What makes a better nanobody against a bacterial YtxH domain-containing protein

The target, a YtxH domain-containing protein: MSTLDAYKDKLKAKYDQFTAQVREAGADARIESNSKYSDFQDKKNDFETAWNDFLNSSEDKGEEMKARAEAKYKEMEAKWHEMKSEM

The starting nanobody, numbered sequentially rather than by an antibody scheme: QVQLVESGGGSVQPGGSLRLSCVVSGYRFSYLAMGWFRQVPGKGLEWVSGIGSGGRNTYYADSVKGRFTISQDNAKNTVYLQMNSLKPEDTAMYYCAAGIFASRYPSLYQYWGKGTQVTVSS

Here is the predicted structure of the unmutated complex.
């Protein structure tokens, strides 16, 4: 397993854990009225794009795409915690 | 409980078209990302297409780019897969899947439909 492949697997595992939390919150009827809902959805879509770009990246662009995906994940996670703190 | 119900499968000649639908109930549709996967008996799942929540981002496997279009109608809680220029190798059971992120990885989708058969032959 290459270093890039190992990182993709690690990030996928982190993604799975976070996804479960986000999914549980979606069952809460209060989520759509939360003031951070739209911002979180925007950051979620930003991360989704960056993650898929990373998965499709060539070896020579892998580090750039990895860094972008990590940055978007952190932004999304921050918005998630803001939204959760208001629920 | 979340339910995904596919429809629109059938038999078609090579070069033909079909439109698959997947109706989602039991969850906030606008919160979900959707994907289409397909499977030939004896083979693993193959990712076909995905659409991000709110319909903002669309994704396609290389094998279907230019021929298939994913879209959604939020008012009807429905995701579509328009399949044009169908080939015999597109023959498969097609599954609709829902999760929080659009992804090529089946494990990232929590909710799955029962599938609809697409058969492309002379």
């Amino acid at each position: 397993m290459s270093t890039l492949d190992a990182y993709k697997d690690k990030l996928k595992a982190k993604y799975d854990q976070f996804t479960a939390q986000v999914r549980e919150a979606g069952a809460d009827a209060r989520i759509e009225s939360n003031s951070k809902y739209s911002d979180f959805q925007d950051k979620k879509n930003d991360f989704e794009t960056a993650w898929n770009d990373f998965l499709n990246s060539s070896e020579d662009k892998g580090e750039e795409m990895k860094a972008r995906a990590e940055a978007k994940y952190k932004e999304m996670e921050a918005k998630w915690h803001e939204m959760k703190s208001e629920m | 409980q979340v339910q995904l119900v596919e429809s629109g499968g059938g038999s078609v000649q090579p070069g033909g078209s079909l439109r698959l639908s997947c109706v989602v109930s039991g969850y906030r549709f606008s919160y979900l990302a959707m994907g289409w996967f397909r499977q030939v008996p004896g083979k693993g799942l193959e990712w076909v297409s995905g659409i991000g929540s709110g319909g903002r981002n669309t994704y396609y496997a290389d094998s279907v780019k230019g021929r298939f279009t994913i879209s959604q109608d939020n008012a009807k809680n429905t995701v579509y897969l328009q399949m044009n220029s169908l080939k015999p190798e597109d023959t498969a059971m097609y599954y609709c899947a829902a999760g929080i992120f659009a992804s090529r990885y089946p494990s990232l989708y929590q909710y799955w439909g029962k599938g609809t058969q697409v058969t492309v032959s002379s």

All structures and binding effects here are computed predictions, not laboratory measurements.

Does the nanobody variant Ser30Pro/Tyr59Gly improve binding? Result: no, a large predicted regression, with no reliable pose. In the starting design, the backbone of Ser30 in CDR1 hydrogen-bonds to target Gln41, while Tyr59 in CDR2 hydrogen-bonds to target Glu48 and lies against it and Asn52. Proline constrains the backbone and glycine removes the ring, so either could be responsible.

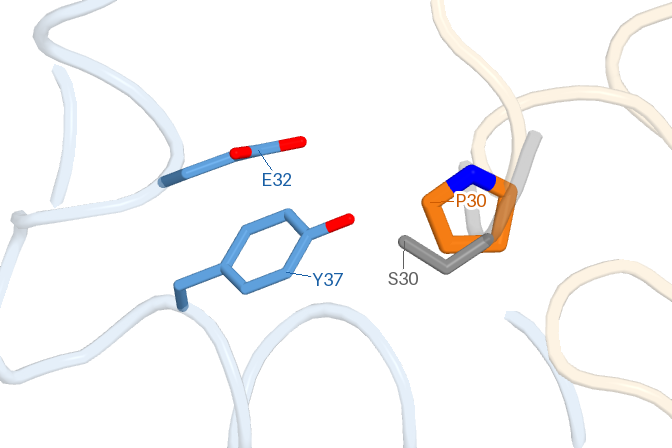
Ser30Pro near target Glu32 and Tyr37, with the old side chain gray, the new one orange and target residues blue. These views use one predicted model apiece and draw its polar contacts as dashes; the text counts only contacts that most of the models share.

Does Tyr31Leu/Phe101Tyr gain or lose affinity? Result: it is predicted to gain a great deal, and becomes the running best. In CDR1, Leu31 keeps the tyrosine's contact with target Val22, trades Gly26 and Ile31 for Lys44, and forms a backbone hydrogen bond to Tyr37. In CDR3, Tyr101 still sits against target Lys44, Phe47 and Met76, but leaves Tyr15 and Phe18 for Glu48 and Thr19, hydrogen-bonding to the latter. A hydroxyl may suit this partly polar patch, though the two mutations share the credit.

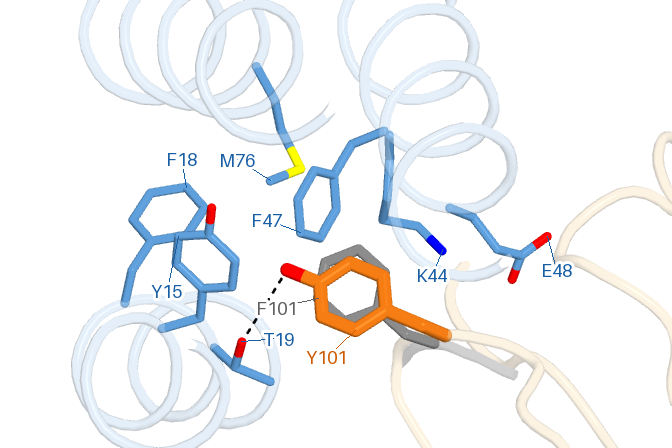
Phe101Tyr among target Tyr15, Phe18, Thr19, Lys44, Phe47, Glu48 and Met76.

Does Asn57Thr/Ser103Met improve or worsen binding? Result: it worsens predicted binding. Asn57 in CDR2 hydrogen-bonds to target Glu48, Thr49 and the backbone of Asn45, whereas the shorter threonine only grazes the surface. Met103 in CDR3 reaches target Phe47 and Trp51, which the serine did not, but the new hydrophobic contact apparently cannot pay for the lost polar network.

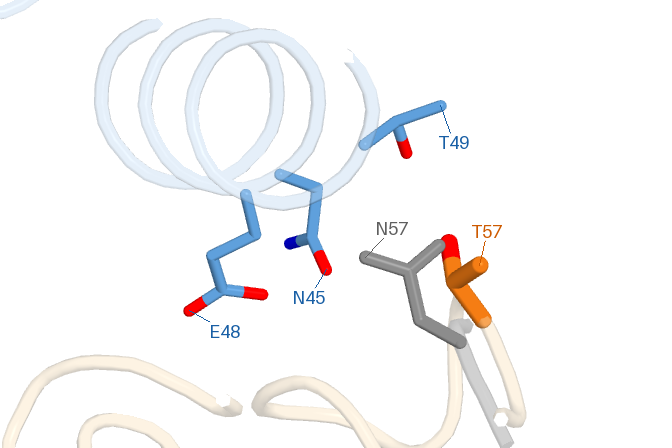
Asn57Thr beside target Asn45, Glu48 and Thr49.

With Ser30Asn/Tyr111Val, is binding tightened or loosened? Result: greatly loosened in the prediction, which finds no convincing pose. In the running best, Ser30 hydrogen-bonds to target Glu32 and Tyr37 as well as Gln41, and Tyr111 in CDR3 rests against target Arg23. Asparagine may not fit where a small hydroxyl does, and valine offers arginine no flat face to lie on.

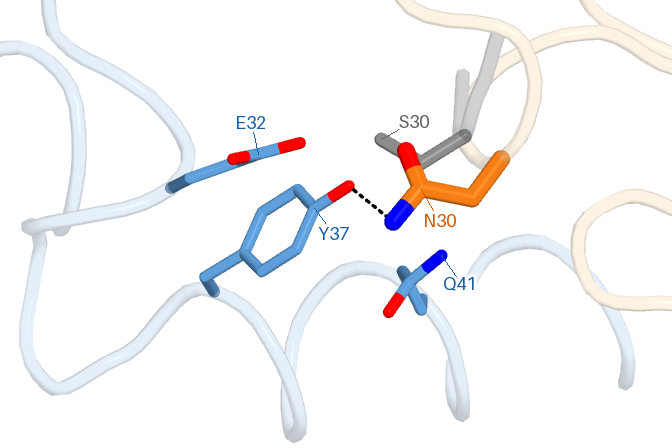
Ser30Asn beside target Glu32, Tyr37 and Gln41.

Any binding benefit from Ile100Gly? Result: none; it is a major predicted liability, leaving no dependable pose. Ile100 in CDR3 nestles among target Thr19, Val22, Arg23 and Lys44, and its backbone hydrogen-bonds to Lys44. This mutation stands alone, so the side chain evidently matters, probably by covering Val22 and the hydrocarbon stems of arginine and lysine. Glycine may also make the loop floppier.

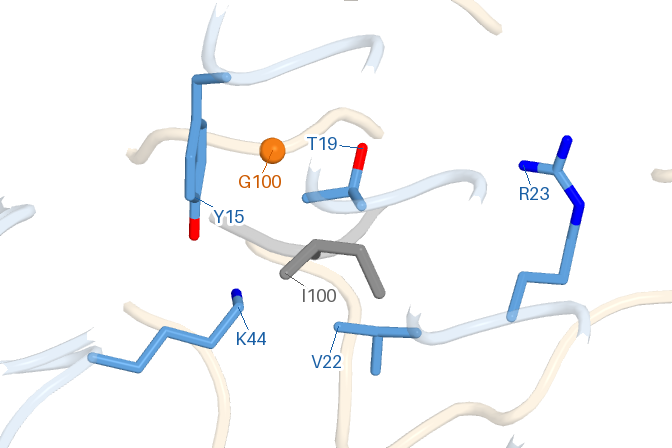
Ile100Gly among target Tyr15, Thr19, Val22, Arg23 and Lys44.

Tighter or looser binding after Tyr27Gln/Leu31Tyr? Result: much looser, as modelled. Tyr27 in CDR1 lies on target Arg23 and Gly26 and hydrogen-bonds to the Arg23 backbone, while glutamine hardly reaches them. Tyr31 recovers its original contacts, but the nanobody's Arg28 loses its backbone hydrogen bond to target Gly26. The outcome fits a preference for leucine at 31, although losing the ring at 27 could also explain it.

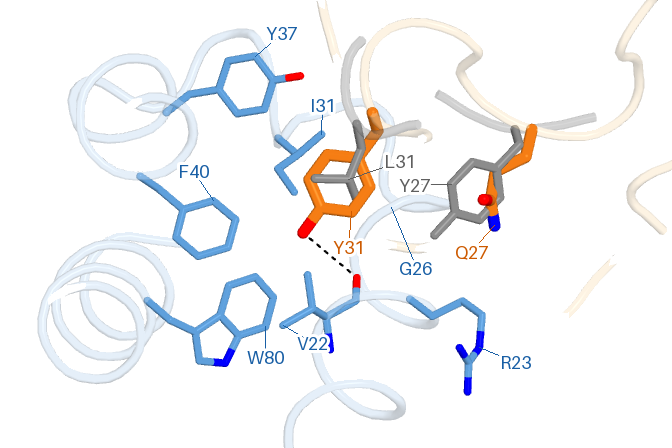
Tyr27Gln/Leu31Tyr near target Val22, Arg23, Gly26, Ile31 and Tyr37.

Is Ala102Leu/Tyr105Phe an improvement? Result: no, a steep predicted regression. In CDR3, the backbone of Ala102 hydrogen-bonds to target Glu48 and Asn52. Leucine presses against Glu48 and keeps that bond but drops the one to Asn52, and the nanobody's Asn57 and Tyr59 both lose their bonds to Glu48. Phe105 retains the tyrosine's contact with target Leu55 and adds Lys8. Crowding around Glu48 is the likelier cause, though it is not isolated.

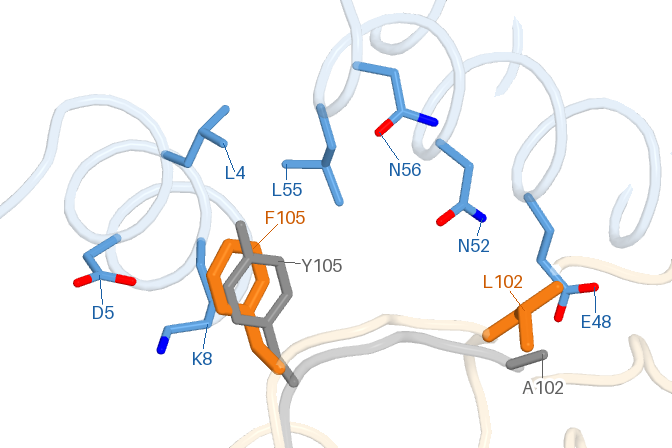
Ala102Leu/Tyr105Phe near target Lys8, Glu48, Asn52 and Leu55.

Does Arg28Tyr/Tyr59Asp lose or gain affinity relative to the running best? Result: it is predicted to lose heavily, and no trustworthy pose emerges. Arg28 runs along target Gly26, Ala29, Ile31 and Glu32, where a rigid ring may fit badly. At 59, aspartate replaces a hydrogen-bond partner of target Glu48 with a like charge, which could repel it.

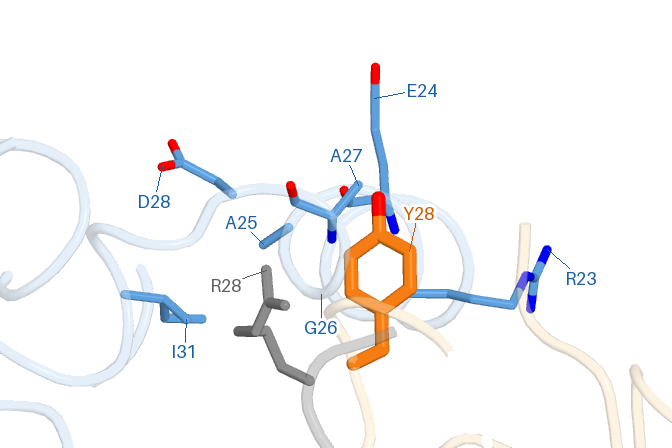
Arg28Tyr, overlaid on the earlier design's pose, near target Gly26, Ala27, Asp28 and Ile31.

Is binding improved or worsened by Leu108Tyr? Result: predicted binding improves, and this becomes the running best. Leu108 in CDR3 only brushes target Trp51 and Leu55. Tyrosine lies against target Lys12 and hydrogen-bonds to Trp51. The gain belongs to this mutation alone, and probably comes from a longer side chain bridging a gap, with a ring for the lysine stem and a hydroxyl for the tryptophan.

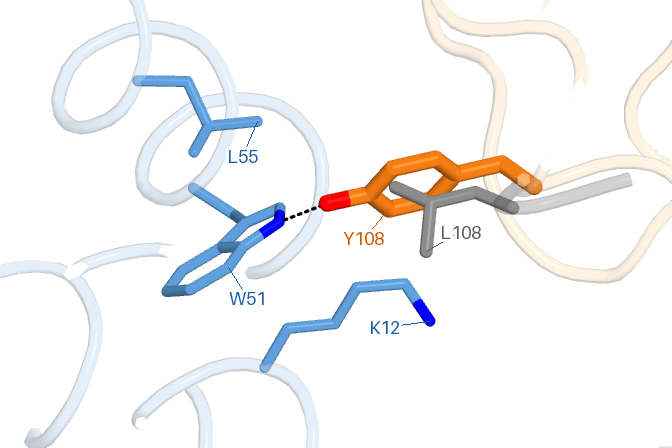
Leu108Tyr beside target Lys12, Trp51 and Leu55.

Does Tyr101Arg/Tyr108Leu tighten or loosen binding? Result: it loosens predicted binding drastically, with no credible pose. Leucine gives up the tyrosine's hold on target Lys12 and Trp51, but that only restores the previous running best, which docked well. Arg101 is therefore the main suspect. It would put a positive charge in a site bordered by target Phe47, Met76 and the positively charged Lys44.

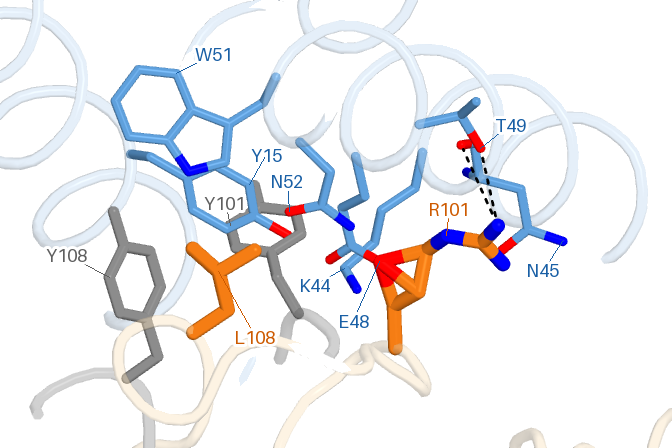
Tyr101Arg/Tyr108Leu near target Tyr15, Lys44, Glu48 and Trp51.

Is there any benefit from Arg28Phe? Result: none; the prediction is far worse and the pose uncertain. In the running best, Arg28 follows the target from Gly26 through the Asp28 loop to Glu32, with which it forms a salt bridge. Phenylalanine removes the charge and adds a bulky ring. Together with the tyrosine variant, this suggests that aromatics fit poorly here, though without a reliable pose the cause stays open.

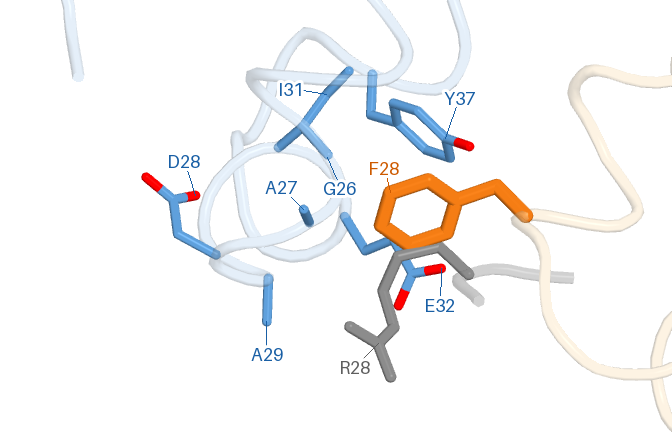
Arg28Phe beside target Gly26, Asp28, Ala29, Ile31 and Glu32.

Tighter or looser after Ile100Phe/Tyr108Glu? Result: looser, according to the prediction. Phe100 keeps most of isoleucine's contacts, exchanging target Arg23 for Met76. Glu108 forms a salt bridge with target Lys12 but gives up the hydrogen bond to Trp51, and the nanobody's Arg28 loses its salt bridge to Glu32. An exposed charge pair may be worth less than the tyrosine it replaces, but either mutation could be at fault.

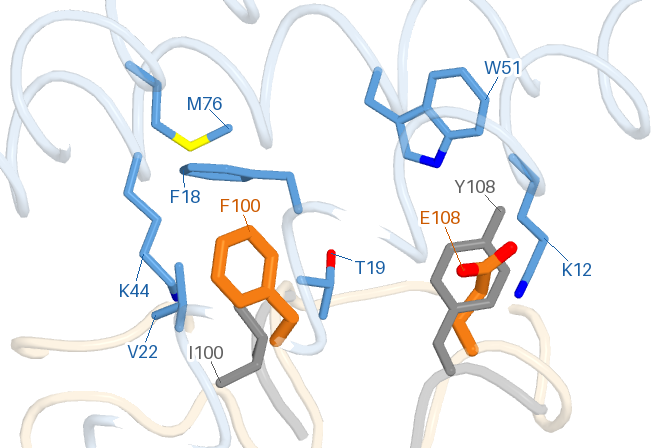
Ile100Phe/Tyr108Glu near target Lys12, Thr19, Val22, Lys44, Trp51 and Met76.

Does Arg28Thr/Ile100Met represent an improvement? Result: yes, a predicted improvement, and it becomes the running best. Thr28 gives up the salt bridge but keeps the backbone hydrogen bond to target Gly26, adds a side-chain bond to that same backbone, and still touches Ile31 and Glu32. Met100 preserves isoleucine's contacts. The salt bridge thus looks dispensable, and a compact polar residue may sit better here, although methionine's flexibility could also contribute.

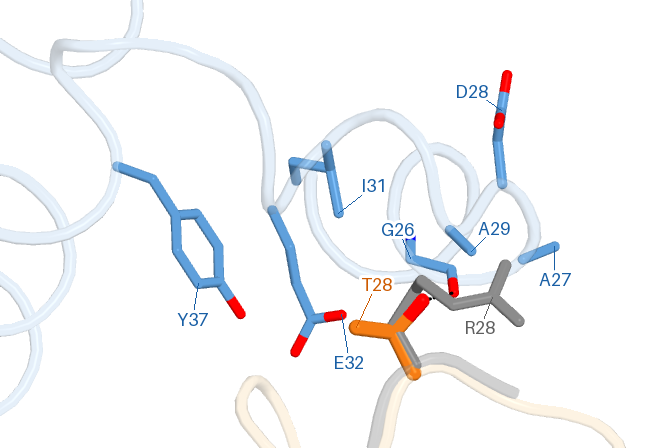
Arg28Thr beside target Gly26, Asp28, Ala29, Ile31 and Glu32.

Is affinity gained or lost with Leu31His/Ala102Phe? Result: a large loss is predicted, with no settled pose. Leu31 sits against target Val22 and Lys44, its backbone hydrogen-bonding to Tyr37 and Lys44, and histidine brings a polar ring to that spot. Phe102 adds bulk where alanine's backbone meets target Glu48 and Asn52. This echoes the Leu102 variant, but neither mutation is tested alone.

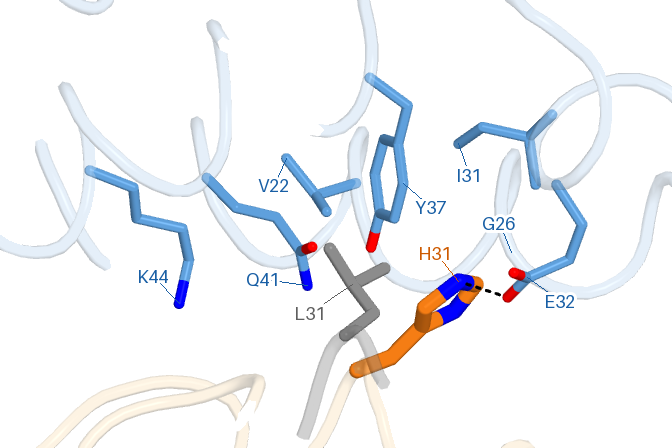
Leu31His near target Val22, Gly26, Ile31, Tyr37 and Lys44.

Does Gly52His improve or worsen binding? Result: it worsens predicted binding sharply. Gly52 in CDR2 scarcely meets target Asn45 and Glu48. Histidine makes contact with Glu48 and Thr49, and the nanobody's Ser53 gains hydrogen bonds to Glu48. However, the nanobody's Arg56 loses its bonds to the target backbone at Asp42 and Asn45, as does Asn57 at Asn45. Glycine's small size probably lets the loop lie close to the helix.

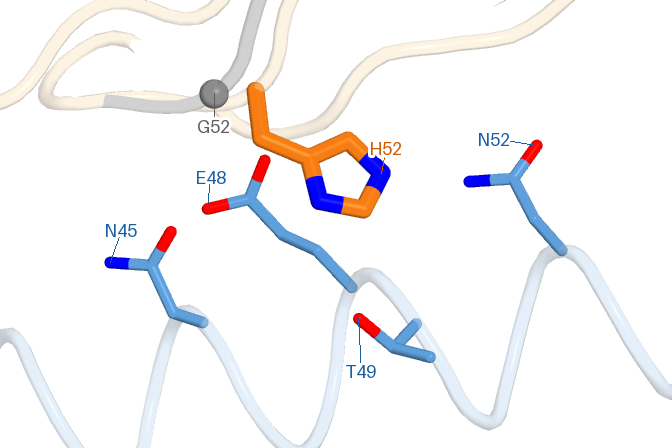
Gly52His beside target Asn45, Glu48, Thr49 and Asn52.

With Tyr59Phe/Tyr101Ile, is binding tightened or loosened? Result: seemingly neither; the prediction is about level, and the running best stays. Phe59 loses the hydrogen bond to target Glu48 but rests on it and Asn52. Ile101 keeps target Phe47 and Glu48, leaves Thr19, Lys44 and Met76, and gains Tyr15 through packing and a backbone hydrogen bond. Neither hydroxyl appears essential, though opposing effects could be cancelling.

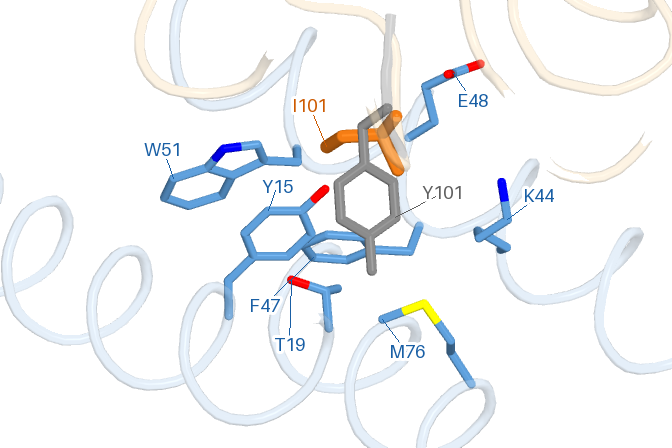
Tyr101Ile among target Tyr15, Thr19, Lys44, Phe47, Glu48 and Met76.

The best design overall carries Arg28Thr/Tyr31Leu/Ile100Met/Phe101Tyr/Leu108Tyr. It is predicted to bind far better than the starting nanobody, with a confidently modelled interface.

Its sequence: QVQLVESGGGSVQPGGSLRLSCVVSGYTFSLLAMGWFRQVPGKGLEWVSGIGSGGRNTYYADSVKGRFTISQDNAKNTVYLQMNSLKPEDTAMYYCAAGMYASRYPSYYQYWGKGTQVTVSS

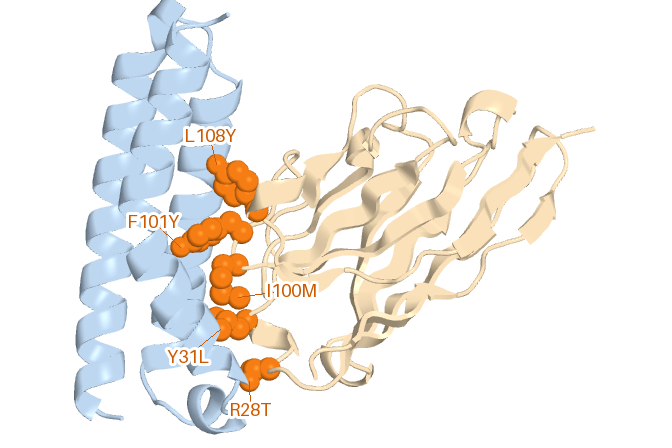
The final complex, with the target pale blue, the nanobody pale orange and side chains that differ from the start as orange spheres.

Against this largely helical site, the predictions favor a hydrophobic CDR3 core flanked by close hydrogen bonding. Nanobody position 100 wants methionine or isoleucine against target Thr19, Val22, Arg23 and Lys44. Position 101 wants an uncharged, largely hydrophobic side chain against target Phe47, and 108 a tyrosine spanning target Lys12 and Trp51. In CDR1, the favored set is Tyr27 over target Arg23, Thr28 at target Gly26, Ser30 near target Glu32 and Tyr37, and Leu31 against target Val22, though these preferences rest on paired mutations. Around target Asn45 and Glu48, the predictions favor keeping the nanobody's Gly52 and Ala102 small, Asn57 for its hydrogen bonds, and a ring at 59.

They argue most clearly against an aromatic at 28, glycine at 100, histidine at 52 and arginine at 101, and more tentatively against bulk at 102 or a negative charge at 59. New contacts tend not to pay when they cost the hydrogen bonds that hold the loops against the target.